Design review: a nanobody against a TGS domain-containing protein

The most distinctive feature of this site is a single exposed aspartate on a target loop, set close to a surface otherwise rich in lysine and arginine. A binder here has to satisfy one isolated negative charge and, a short distance away, several positive ones. Between them lie a tryptophan and a few smaller nonpolar patches. The target is a TGS domain-containing protein, and the binder is a nanobody, numbered sequentially along the chain shown.

Target sequence: MRQSIFHFLDIIRTYSKVPGKKPEFNNPFALKKGTTVSEMARAVHKDFVEKFKYARVWRKDSLYQGQSVNRDFVLEDGDVVELHI

Starting nanobody: QVQLVESGGGLVQAGGSLRLSCAASGSISSILSGGWYRQAPGKQRELVAAITSSGRTDYADSVKGRFTISRDNAKNTVYLQMNSLKPGDTAVYYCNLALDTDYDIGNYWGQGTQVTVSS

Backbone model:
């Protein structure tokens, strides 16, 4: 089995944004499928896992754009995440 | 910079209809989602209807079959058609739009429009 093909199929790309700013589409986070908001927060900065209180998520074709989510929220490909510390 | 203008509210007899409009103005690229919320005196704000960019919808159980949310992307406007109105629908109605603007992606709230349904 080719590792690169299997790895590619299991990878999602997510993006961070600062409150009041555009998403950082030029700086994707390559994450495993099933990654949570708290796990993405570690990839953004090691201190954010402990400091963030909630996140807002924008997801393709969501009914609830910008919904507040907790640290256990499972991310999907293309998600934009705004961490609130 | 971005403003939402709600219109179409007012006083109506039970069984009547109203059409609310929520128009976004300013430097807007697209509406990512739209929603109508309502708040009666002494109650918490509740979701009434929501619509996605592809046109998928969801409704509160209390309004299903009577209310219809729709959008016109060319006018940057979201609508709520309210039919078979009941006194219990009396509330201030607020639109909330998730907007992709020239400067940010964010949620924007209208100022509210009063809907009063007399028996």
């Amino acid at each position: 089995m080719r590792q690169s093909i299997f790895h590619f199929l299991d990878i999602i790309r997510t993006y961070s944004k600062v409150p009041g700013k555009k998403p950082e589409f030029n700086n994707p986070f390559a994450l495993k499928k099933g990654t949570t908001v708290s796990e993405m927060a570690r990839a953004v900065h090691k201190d954010f896992v402990e400091k963030f209180k909630y996140a807002r998520v924008w997801r393709k074709d969501s009914l609830y754009q910008g919904q507040s989510v907790n640290r256990d929220f499972v991310l999907e490909d293309g998600d934009v995440v705004e961490l609130h510390i | 910079q971005v403003q939402l203008v709600e219109s179409g509210g007012g006083l109506v007899q039970a069984g009547g209809s109203l059409r609310l409009s929520c128009a976004a103005s300013g430097s807007i690229s697209s509406i990512l989602s739209g929603g109508w919320y309502r708040q009666a005196p002494g109650k918490q704000r509740e979701l009434v209807a929501a619509i996605t960019s592809s046109g998928r919808t969801d409704y509160a159980d209390s309004v299903k079959g009577r209310f219809t949310i729709s959008r016109d992307n060319a006018k940057n406007t979201v609508y709520l058609q309210m039919n078979s109105l009941k006194p219990g629908d009396t509330a201030v109605y607020y639109c909330n739009l998730a907007l992709d603007t020239d400067y940010d992606i964010g949620n924007y709230w209208g100022q509210g429009t009063q809907v009063t349904v007399s028996s």

No laboratory measurements inform this review: the structures and the binding outcomes are both computed predictions, and whether any of these designs really binds is unknown.

The distinctive aspartate is the target's Asp61. In the starting model, the binder's CDR2 surrounds it: Thr52, Ser53 and Ser54 hydrogen-bond to it, and Arg56 forms a salt bridge with it. CDR3 covers the basic side. The binder's Asp100 pairs with the target's Lys22, and its Asp104 with the target's Lys17. Between these regions, the binder's Ile105 rests against the target's Pro23 and Trp58, while its Asn107 hydrogen-bonds to the target's Arg56 and to the backbone of Gln65. CDR1 adds Leu32 and Ser33, both against Gln65.

The first candidate carries one CDR3 substitution, Asp104 to Thr. Asp104 forms a salt bridge with the target's Lys17, lies against Gly20 and Lys21, and hydrogen-bonds through its side chain to the backbone of Lys21. The substitution is predicted to impair binding, so the starting design remains the running best. Thr104 keeps the neighboring contacts but has only a hydrogen bond to Lys17 in place of the salt bridge. The likely reason is the loss of a negative charge facing lysines.

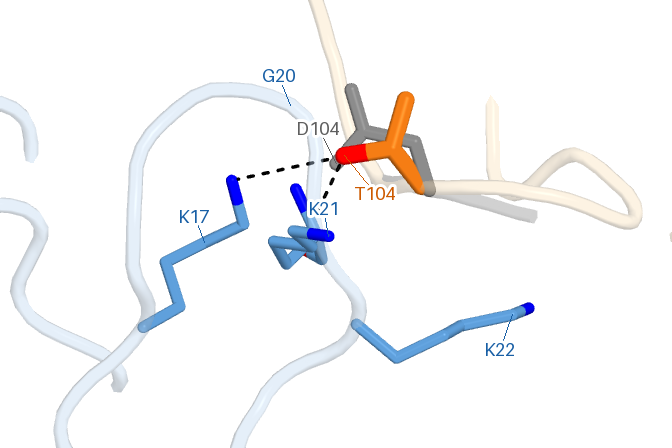
Asp104 to Thr in close-up, with the old side chain gray, the new one orange and the target's Lys17, Gly20, Lys21 and Lys22 blue. Throughout, dashed lines are the polar contacts of just the one model drawn; the description keeps to bonds found in a majority of the models.

The next candidate combines Ala98 to Ser with Asp104 to Ser, both in CDR3. Ala98 sits against the target's Gln65, and Asp104 has the contacts just described. This pair falls far behind in the prediction, and the running best is unchanged. Ser98 gains a hydrogen bond to the target's Trp58 and still touches Gln65. Ser104 stays against Gly20 and Lys21 but loses both the salt bridge and the hydrogen bond. The lost charge probably contributes, although the pair cannot be separated.

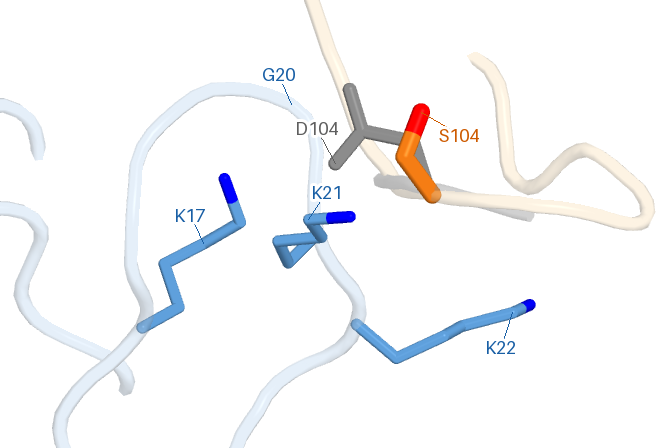
Asp104 to Ser in close-up, with the target's Lys17, Gly20, Lys21 and Lys22.

Gly106 to Asp, also in CDR3, is tried alone. Gly106 has no side chain to offer and only grazes the target's Trp58. The substitution is predicted to improve binding, and it is carried forward in the new running best. Asp106 forms a salt bridge with the target's Arg56, and this pairing of opposite charges is the likely source of the gain.

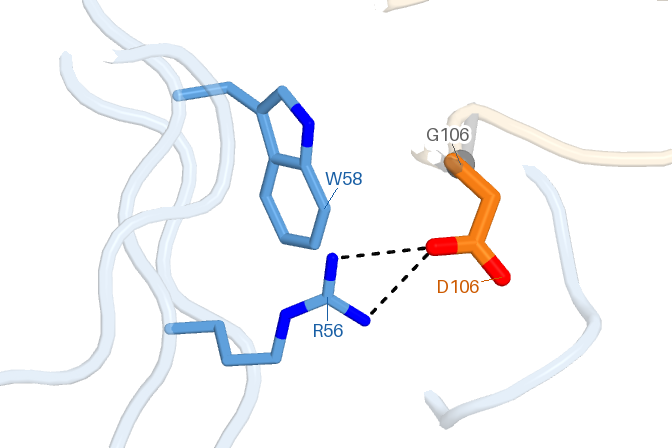
Gly106 to Asp in close-up, with the target's Arg56 and Trp58.

Another candidate joins Ser54 to Asp in CDR2 with Asp104 to Pro in CDR3. Ser54 hydrogen-bonds to the target's Asp61 through both backbone and side chain. Asp104, in the current model, lies against Gly20 and Lys21 without its earlier salt bridge. The pair underperforms in silico by a wide margin and is set aside. The prediction does not settle on a reliable arrangement, so no new contacts can be read from it. Placing a second aspartate near Asp61 invites repulsion, and proline removes a charge near the lysines; either could contribute.

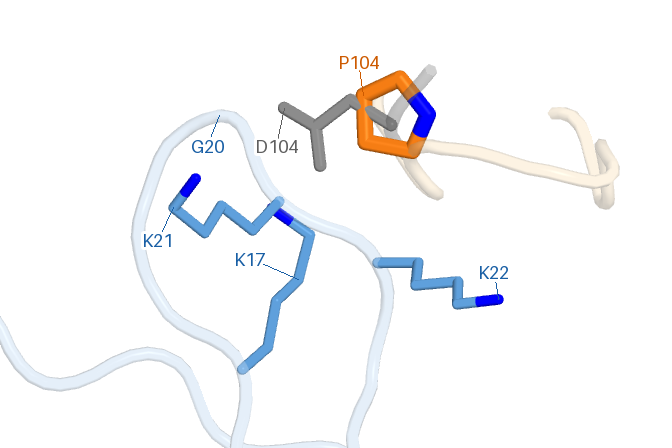
Asp104 to Pro in close-up, with the target's Lys17, Gly20, Lys21 and Lys22.

Ser54 to Thr comes next, together with Tyr103 to Asn in CDR3. Ser54 holds Asp61 as before, while Tyr103 makes only marginal contact with the target's Gly20, Lys21 and Lys22. The prediction shows essentially no change, and the running best stays in place. Thr54 keeps both hydrogen bonds and adds contact with Asp61, though the binder's Ser53 loses its backbone hydrogen bond there. Asn103 remains marginal. Threonine retains serine's hydroxyl, which plausibly explains why position 54 still works.

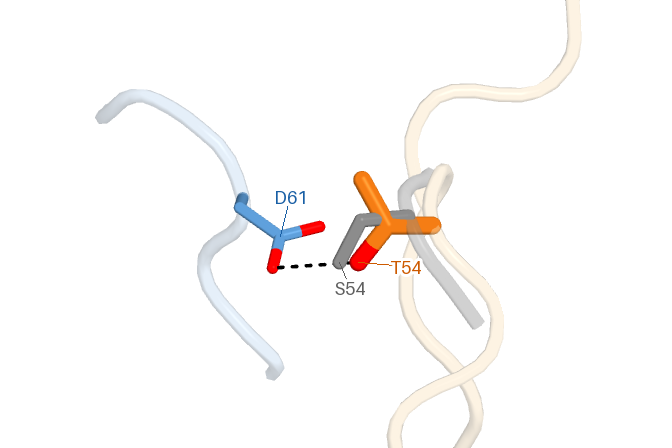
Ser54 to Thr in close-up, with the target's Asp61.

Ala50 to Tyr places a large aromatic side chain in CDR2, where Ala50 only brushes the target's Leu63. This candidate comes out behind in the prediction and is not kept. Tyr50 does gain contact with Leu63 and a side-chain hydrogen bond to its backbone, but the binder's Leu32 and Ser33 both lose their contact with Gln65. The added bulk probably disturbs the neighboring fit.

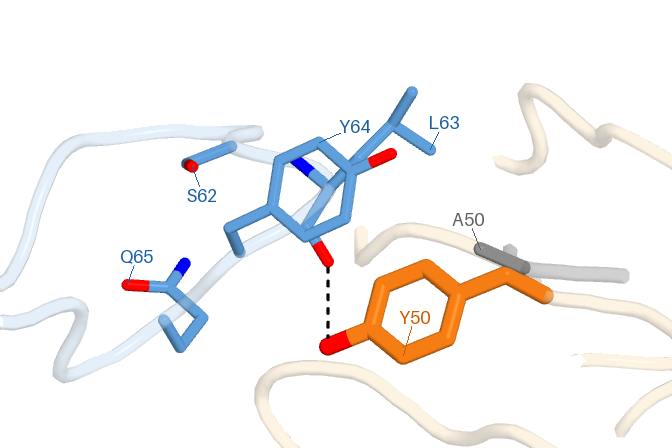
Ala50 to Tyr in close-up, with the target's Ser62, Leu63, Tyr64 and Gln65.

Asp58 to Val, in CDR2, replaces a charged residue that lies against the target's Leu63 in the running best. The predicted effect is neutral, and the running best stands. Val58 makes the same contact, so the charge appears to matter little here.

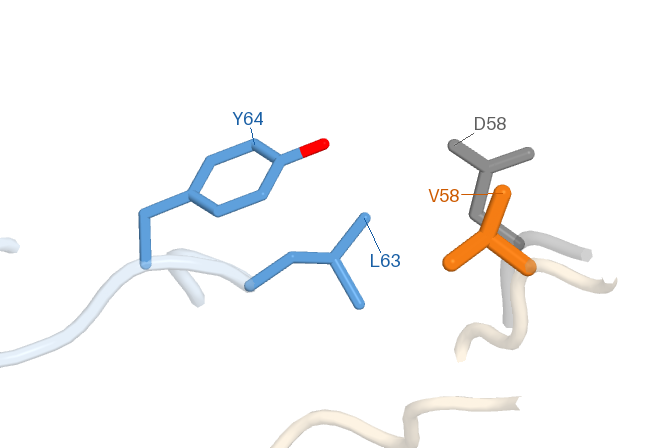
Asp58 to Val in close-up, with the target's Leu63 and Tyr64.

A CDR3 pair follows: Ile105 to Leu and Asn107 to Leu. Ile105 rests against the target's Pro23 and Trp58; Asn107 makes side-chain hydrogen bonds to Arg56 and to the backbone of Gln65. The pair outperforms the running best in silico and replaces it. Leu105 keeps its nonpolar contacts, adds contact with Lys17 and gains a backbone hydrogen bond to that lysine. Leu107 gives up both hydrogen bonds and sits loosely near Arg56, Gln65 and Gly66. Greater nonpolar character beside Trp58 may help, but the two substitutions are not separated.

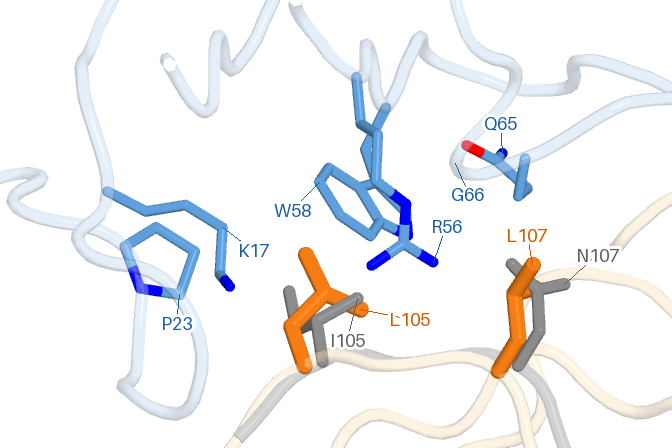
Ile105 to Leu and Asn107 to Leu in close-up, with the target's Lys17, Pro23, Arg56, Trp58, Gln65 and Gly66.

The next candidate pairs Thr52 to Ser in CDR2 with Leu105 to Ile in CDR3. Thr52 hydrogen-bonds to Asp61 and touches Leu63; Leu105 has the contacts just gained. Binding is predicted to be about the same, so neither substitution is carried forward. Ser52 reproduces threonine's contacts. Ile105 keeps the backbone hydrogen bond to Lys17 and the contacts with Pro23 and Trp58, losing only its contact with the Lys17 side chain. Nearby, the binder's Ala50 gains contact with Leu63 and Tyr64, while Asp58 loses Leu63. Both exchanges conserve chemistry, which fits the flat result.

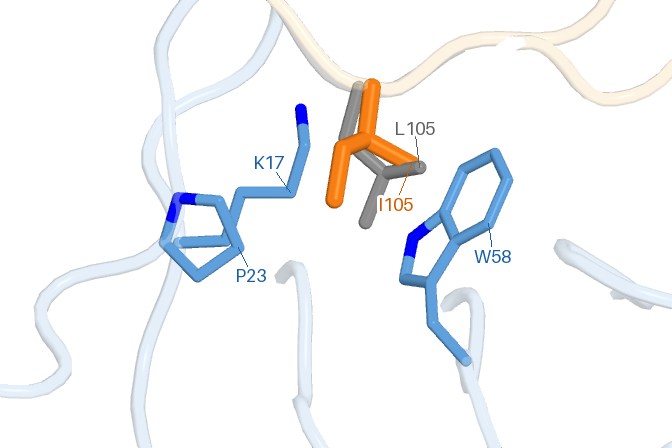
Leu105 to Ile in close-up, with the target's Lys17, Pro23 and Trp58.

Thr52 to Ser returns, now with Asp100 to Met in CDR3. Thr52 has the same contacts as before, and Asp100 forms a salt bridge with the target's Lys22. This candidate comes out ahead in the prediction, and both substitutions enter the running best. Met100 trades the salt bridge for nonpolar contact with Pro23 and Phe25, while Ser52 again matches threonine. Ala50 gains Tyr64, but Asp58 loses Leu63 and Thr101 loses its backbone hydrogen bond to Lys22. Methionine's fit to a nonpolar patch is a reasonable explanation, though this pair does not isolate it.

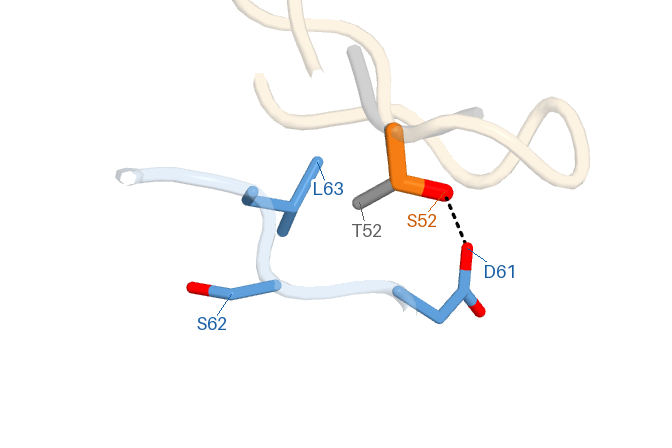
Thr52 to Ser in close-up, with the target's Asp61, Ser62 and Leu63.

Ser52 to Arg is then combined with Leu107 to Ser. Ser52 hydrogen-bonds to Asp61 and touches Leu63, while Leu107 now lies against Trp58. The pair is predicted to impair binding and is dropped. Arg52 hydrogen-bonds to the backbone of Asp61, and Ser107 to the target's Arg56. The binder's Asp104 regains its salt bridge with Lys17 and its hydrogen bond to the backbone of Lys21, and Tyr103 gains a backbone hydrogen bond with Lys22. Against that, Leu47 and Ala50 lose Tyr64, and the binder's Arg56 loses its hydrogen bond to the backbone of Asp61. Losing leucine's nonpolar contact with Trp58 may outweigh the new polar ones.

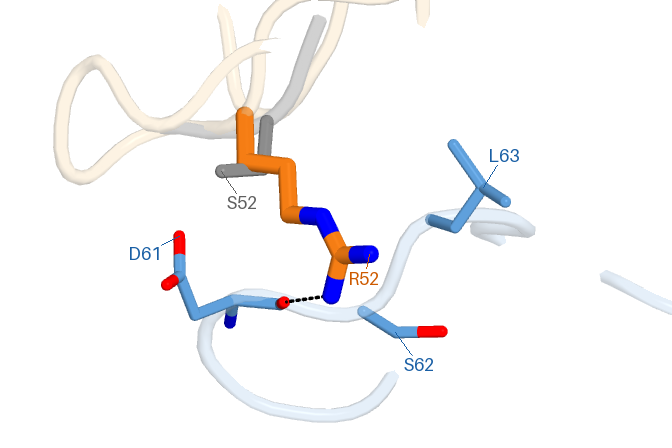
Ser52 to Arg in close-up, with the target's Asp61, Ser62 and Leu63.

Ser54 to Lys and Thr101 to Tyr form the next candidate. Ser54 holds Asp61 through backbone and side chain; Thr101 only skims Lys22. The pair underperforms in silico, leaving the running best unchanged. Lys54 keeps the backbone hydrogen bond and touches Asp61, but the side-chain hydrogen bond is gone and no salt bridge appears. Tyr101 finds no lasting contact. Ser33 regains Gln65, Tyr103 a backbone hydrogen bond with Lys22, and Asp104 its salt bridge with Lys17, so the contacts alone do not fully explain the loss.

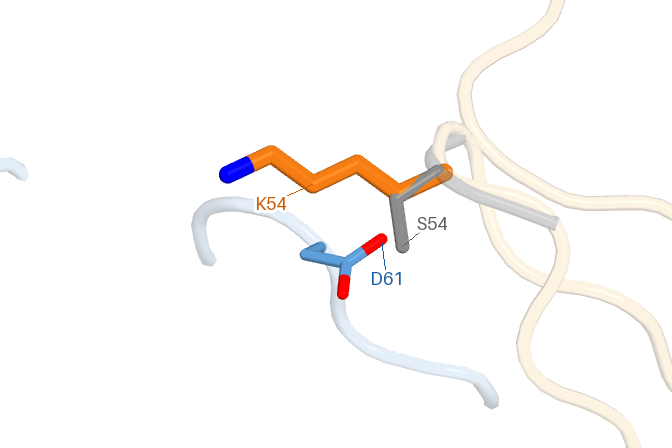
Ser54 to Lys in close-up, with the target's Asp61.

Ser33 to Val in CDR1 is joined by Asp104 to Gly in CDR3. Ser33 lightly touches the target's Ser62, Leu63 and Gln65, and Asp104 lies against Gly20 and Lys21. Predicted binding drops sharply, and the pair is rejected. Val33 makes firmer contact with Leu63 and Gln65, but Gly104 retains only slight contact with the lysine loop. Leu47 and Ala50 also lose Tyr64, and Met100 loses Phe25. Removing the side chain at 104, charge included, probably contributes.

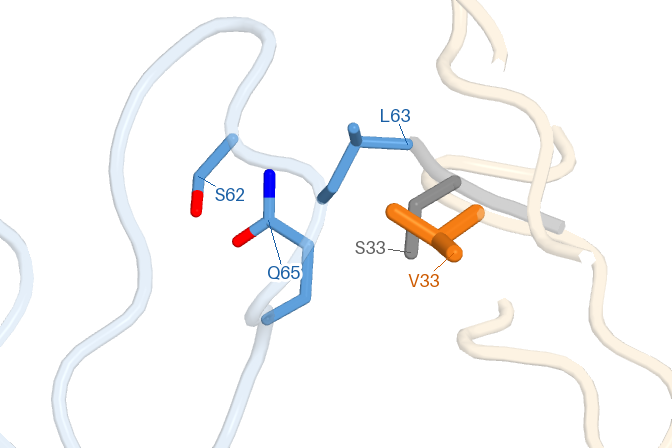
Ser33 to Val in close-up, with the target's Ser62, Leu63 and Gln65.

Arg56 to His tests the CDR2 residue that forms a salt bridge with Asp61 and hydrogen-bonds to its backbone. The prediction barely distinguishes it from the running best, which is retained. His56 keeps one hydrogen bond to Asp61. The neighboring serines, which also bind this aspartate, may compensate.

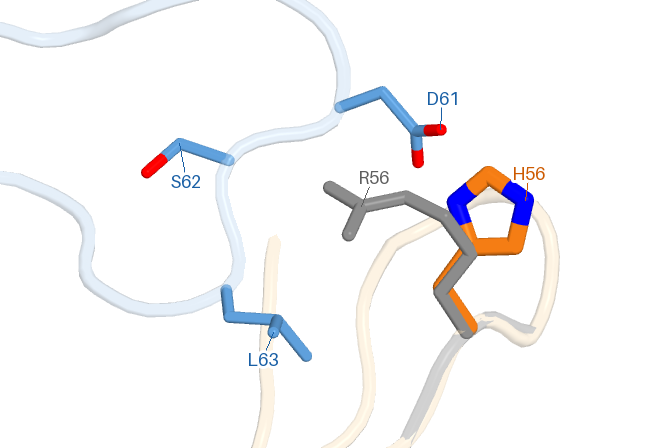
Arg56 to His in close-up, with the target's Asp61, Ser62 and Leu63.

Thr57 to Phe, also in CDR2, changes a residue at the edge of the interface, near Leu63. It is predicted to leave binding unchanged and is not adopted. Phe57 remains just as peripheral, so its added aromatic surface finds little to cover.

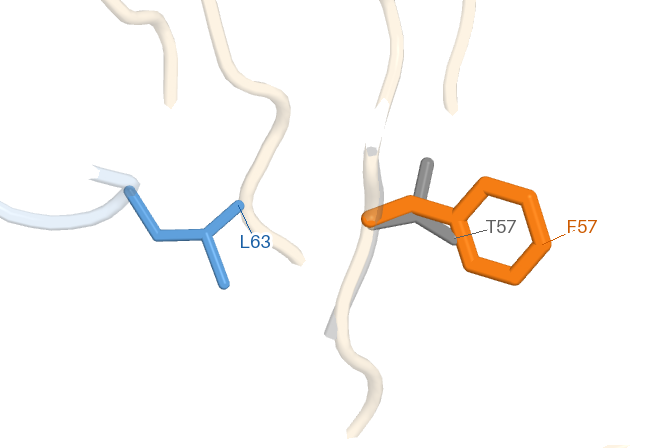
Thr57 to Phe in close-up, with the target's Leu63.

Ala98 to Val and Tyr103 to Asp are made together in CDR3. Ala98 rests against Gln65, while Tyr103 is marginal beside Gly20, Lys21 and Lys22. The candidate comes out behind in the prediction, and the running best remains. Val98 touches both Trp58 and Gln65, and Asp103 gains a backbone hydrogen bond with Lys22. These contacts do not explain the loss.

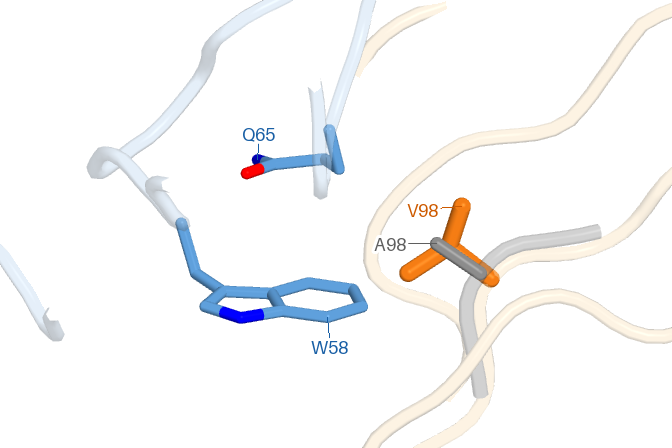
Ala98 to Val in close-up, with the target's Trp58 and Gln65.

Asp102 to Ser alters a CDR3 residue that only skims the target's Lys22. Predicted binding is level with the running best, which is kept. Ser102 is equally marginal, consistent with a side chain that contributes little.

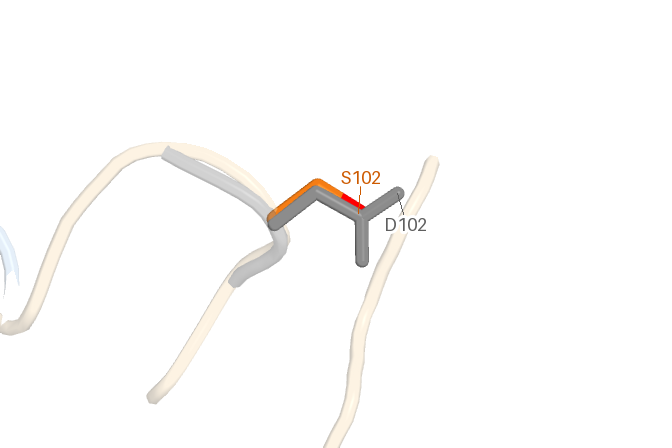
Asp102 to Ser in close-up, with no target residue near enough to be drawn.

The overall best is therefore the design carrying Thr52 to Ser, Asp100 to Met, Ile105 to Leu, Gly106 to Asp and Asn107 to Leu. It is predicted to bind far better than the starting nanobody.

Best design: QVQLVESGGGLVQAGGSLRLSCAASGSISSILSGGWYRQAPGKQRELVAAISSSGRTDYADSVKGRFTISRDNAKNTVYLQMNSLKPGDTAVYYCNLALMTDYDLDLYWGQGTQVTVSS

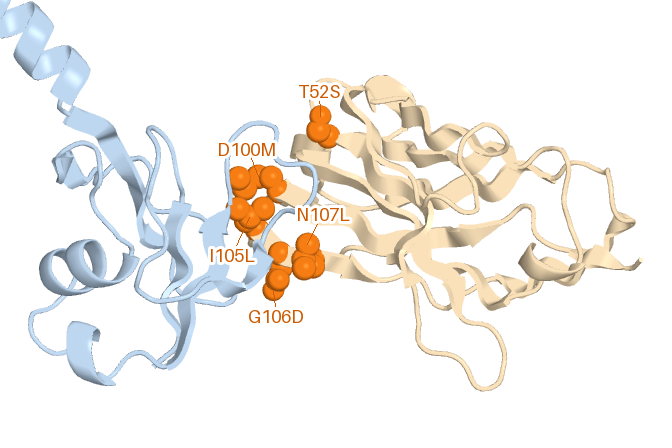
The whole final complex, with the target pale blue, the binder pale orange and the side chains that differ from the start shown as orange spheres.

What the predictions favor is a binder that treats this site as three neighboring surfaces. At the target's Asp61, they favor small hydroxyl side chains: serine or threonine serves at binder positions 52 and 54, with Arg56 or histidine alongside. Aspartate or lysine at 54 and arginine at 52 appear only in losing pairs, so they are cautions, not proven faults.

On the basic side, Asp104 is the residue to protect. Threonine alone is worse there, and serine, proline and glycine all occur in candidates that fall far behind. Asp106, facing the target's Arg56, is the clearest single gain. Negative charge is not needed everywhere, however: Met100, against Pro23 and Phe25, belongs to an improving pair despite giving up a salt bridge.

Around Trp58, the predictions favor nonpolar side chains at 105 and 107. Leucine or isoleucine seems to serve at 105; leucine at 107 arrives in a winning pair, and serine there in a losing one. Position 50 should stay small, since tyrosine is worse on its own, and Ala98 is best left alone until its substitutions are tested singly. Positions 57, 58 and 102 tolerate the changes tried, which makes them poor places to seek affinity but possible places to adjust other properties.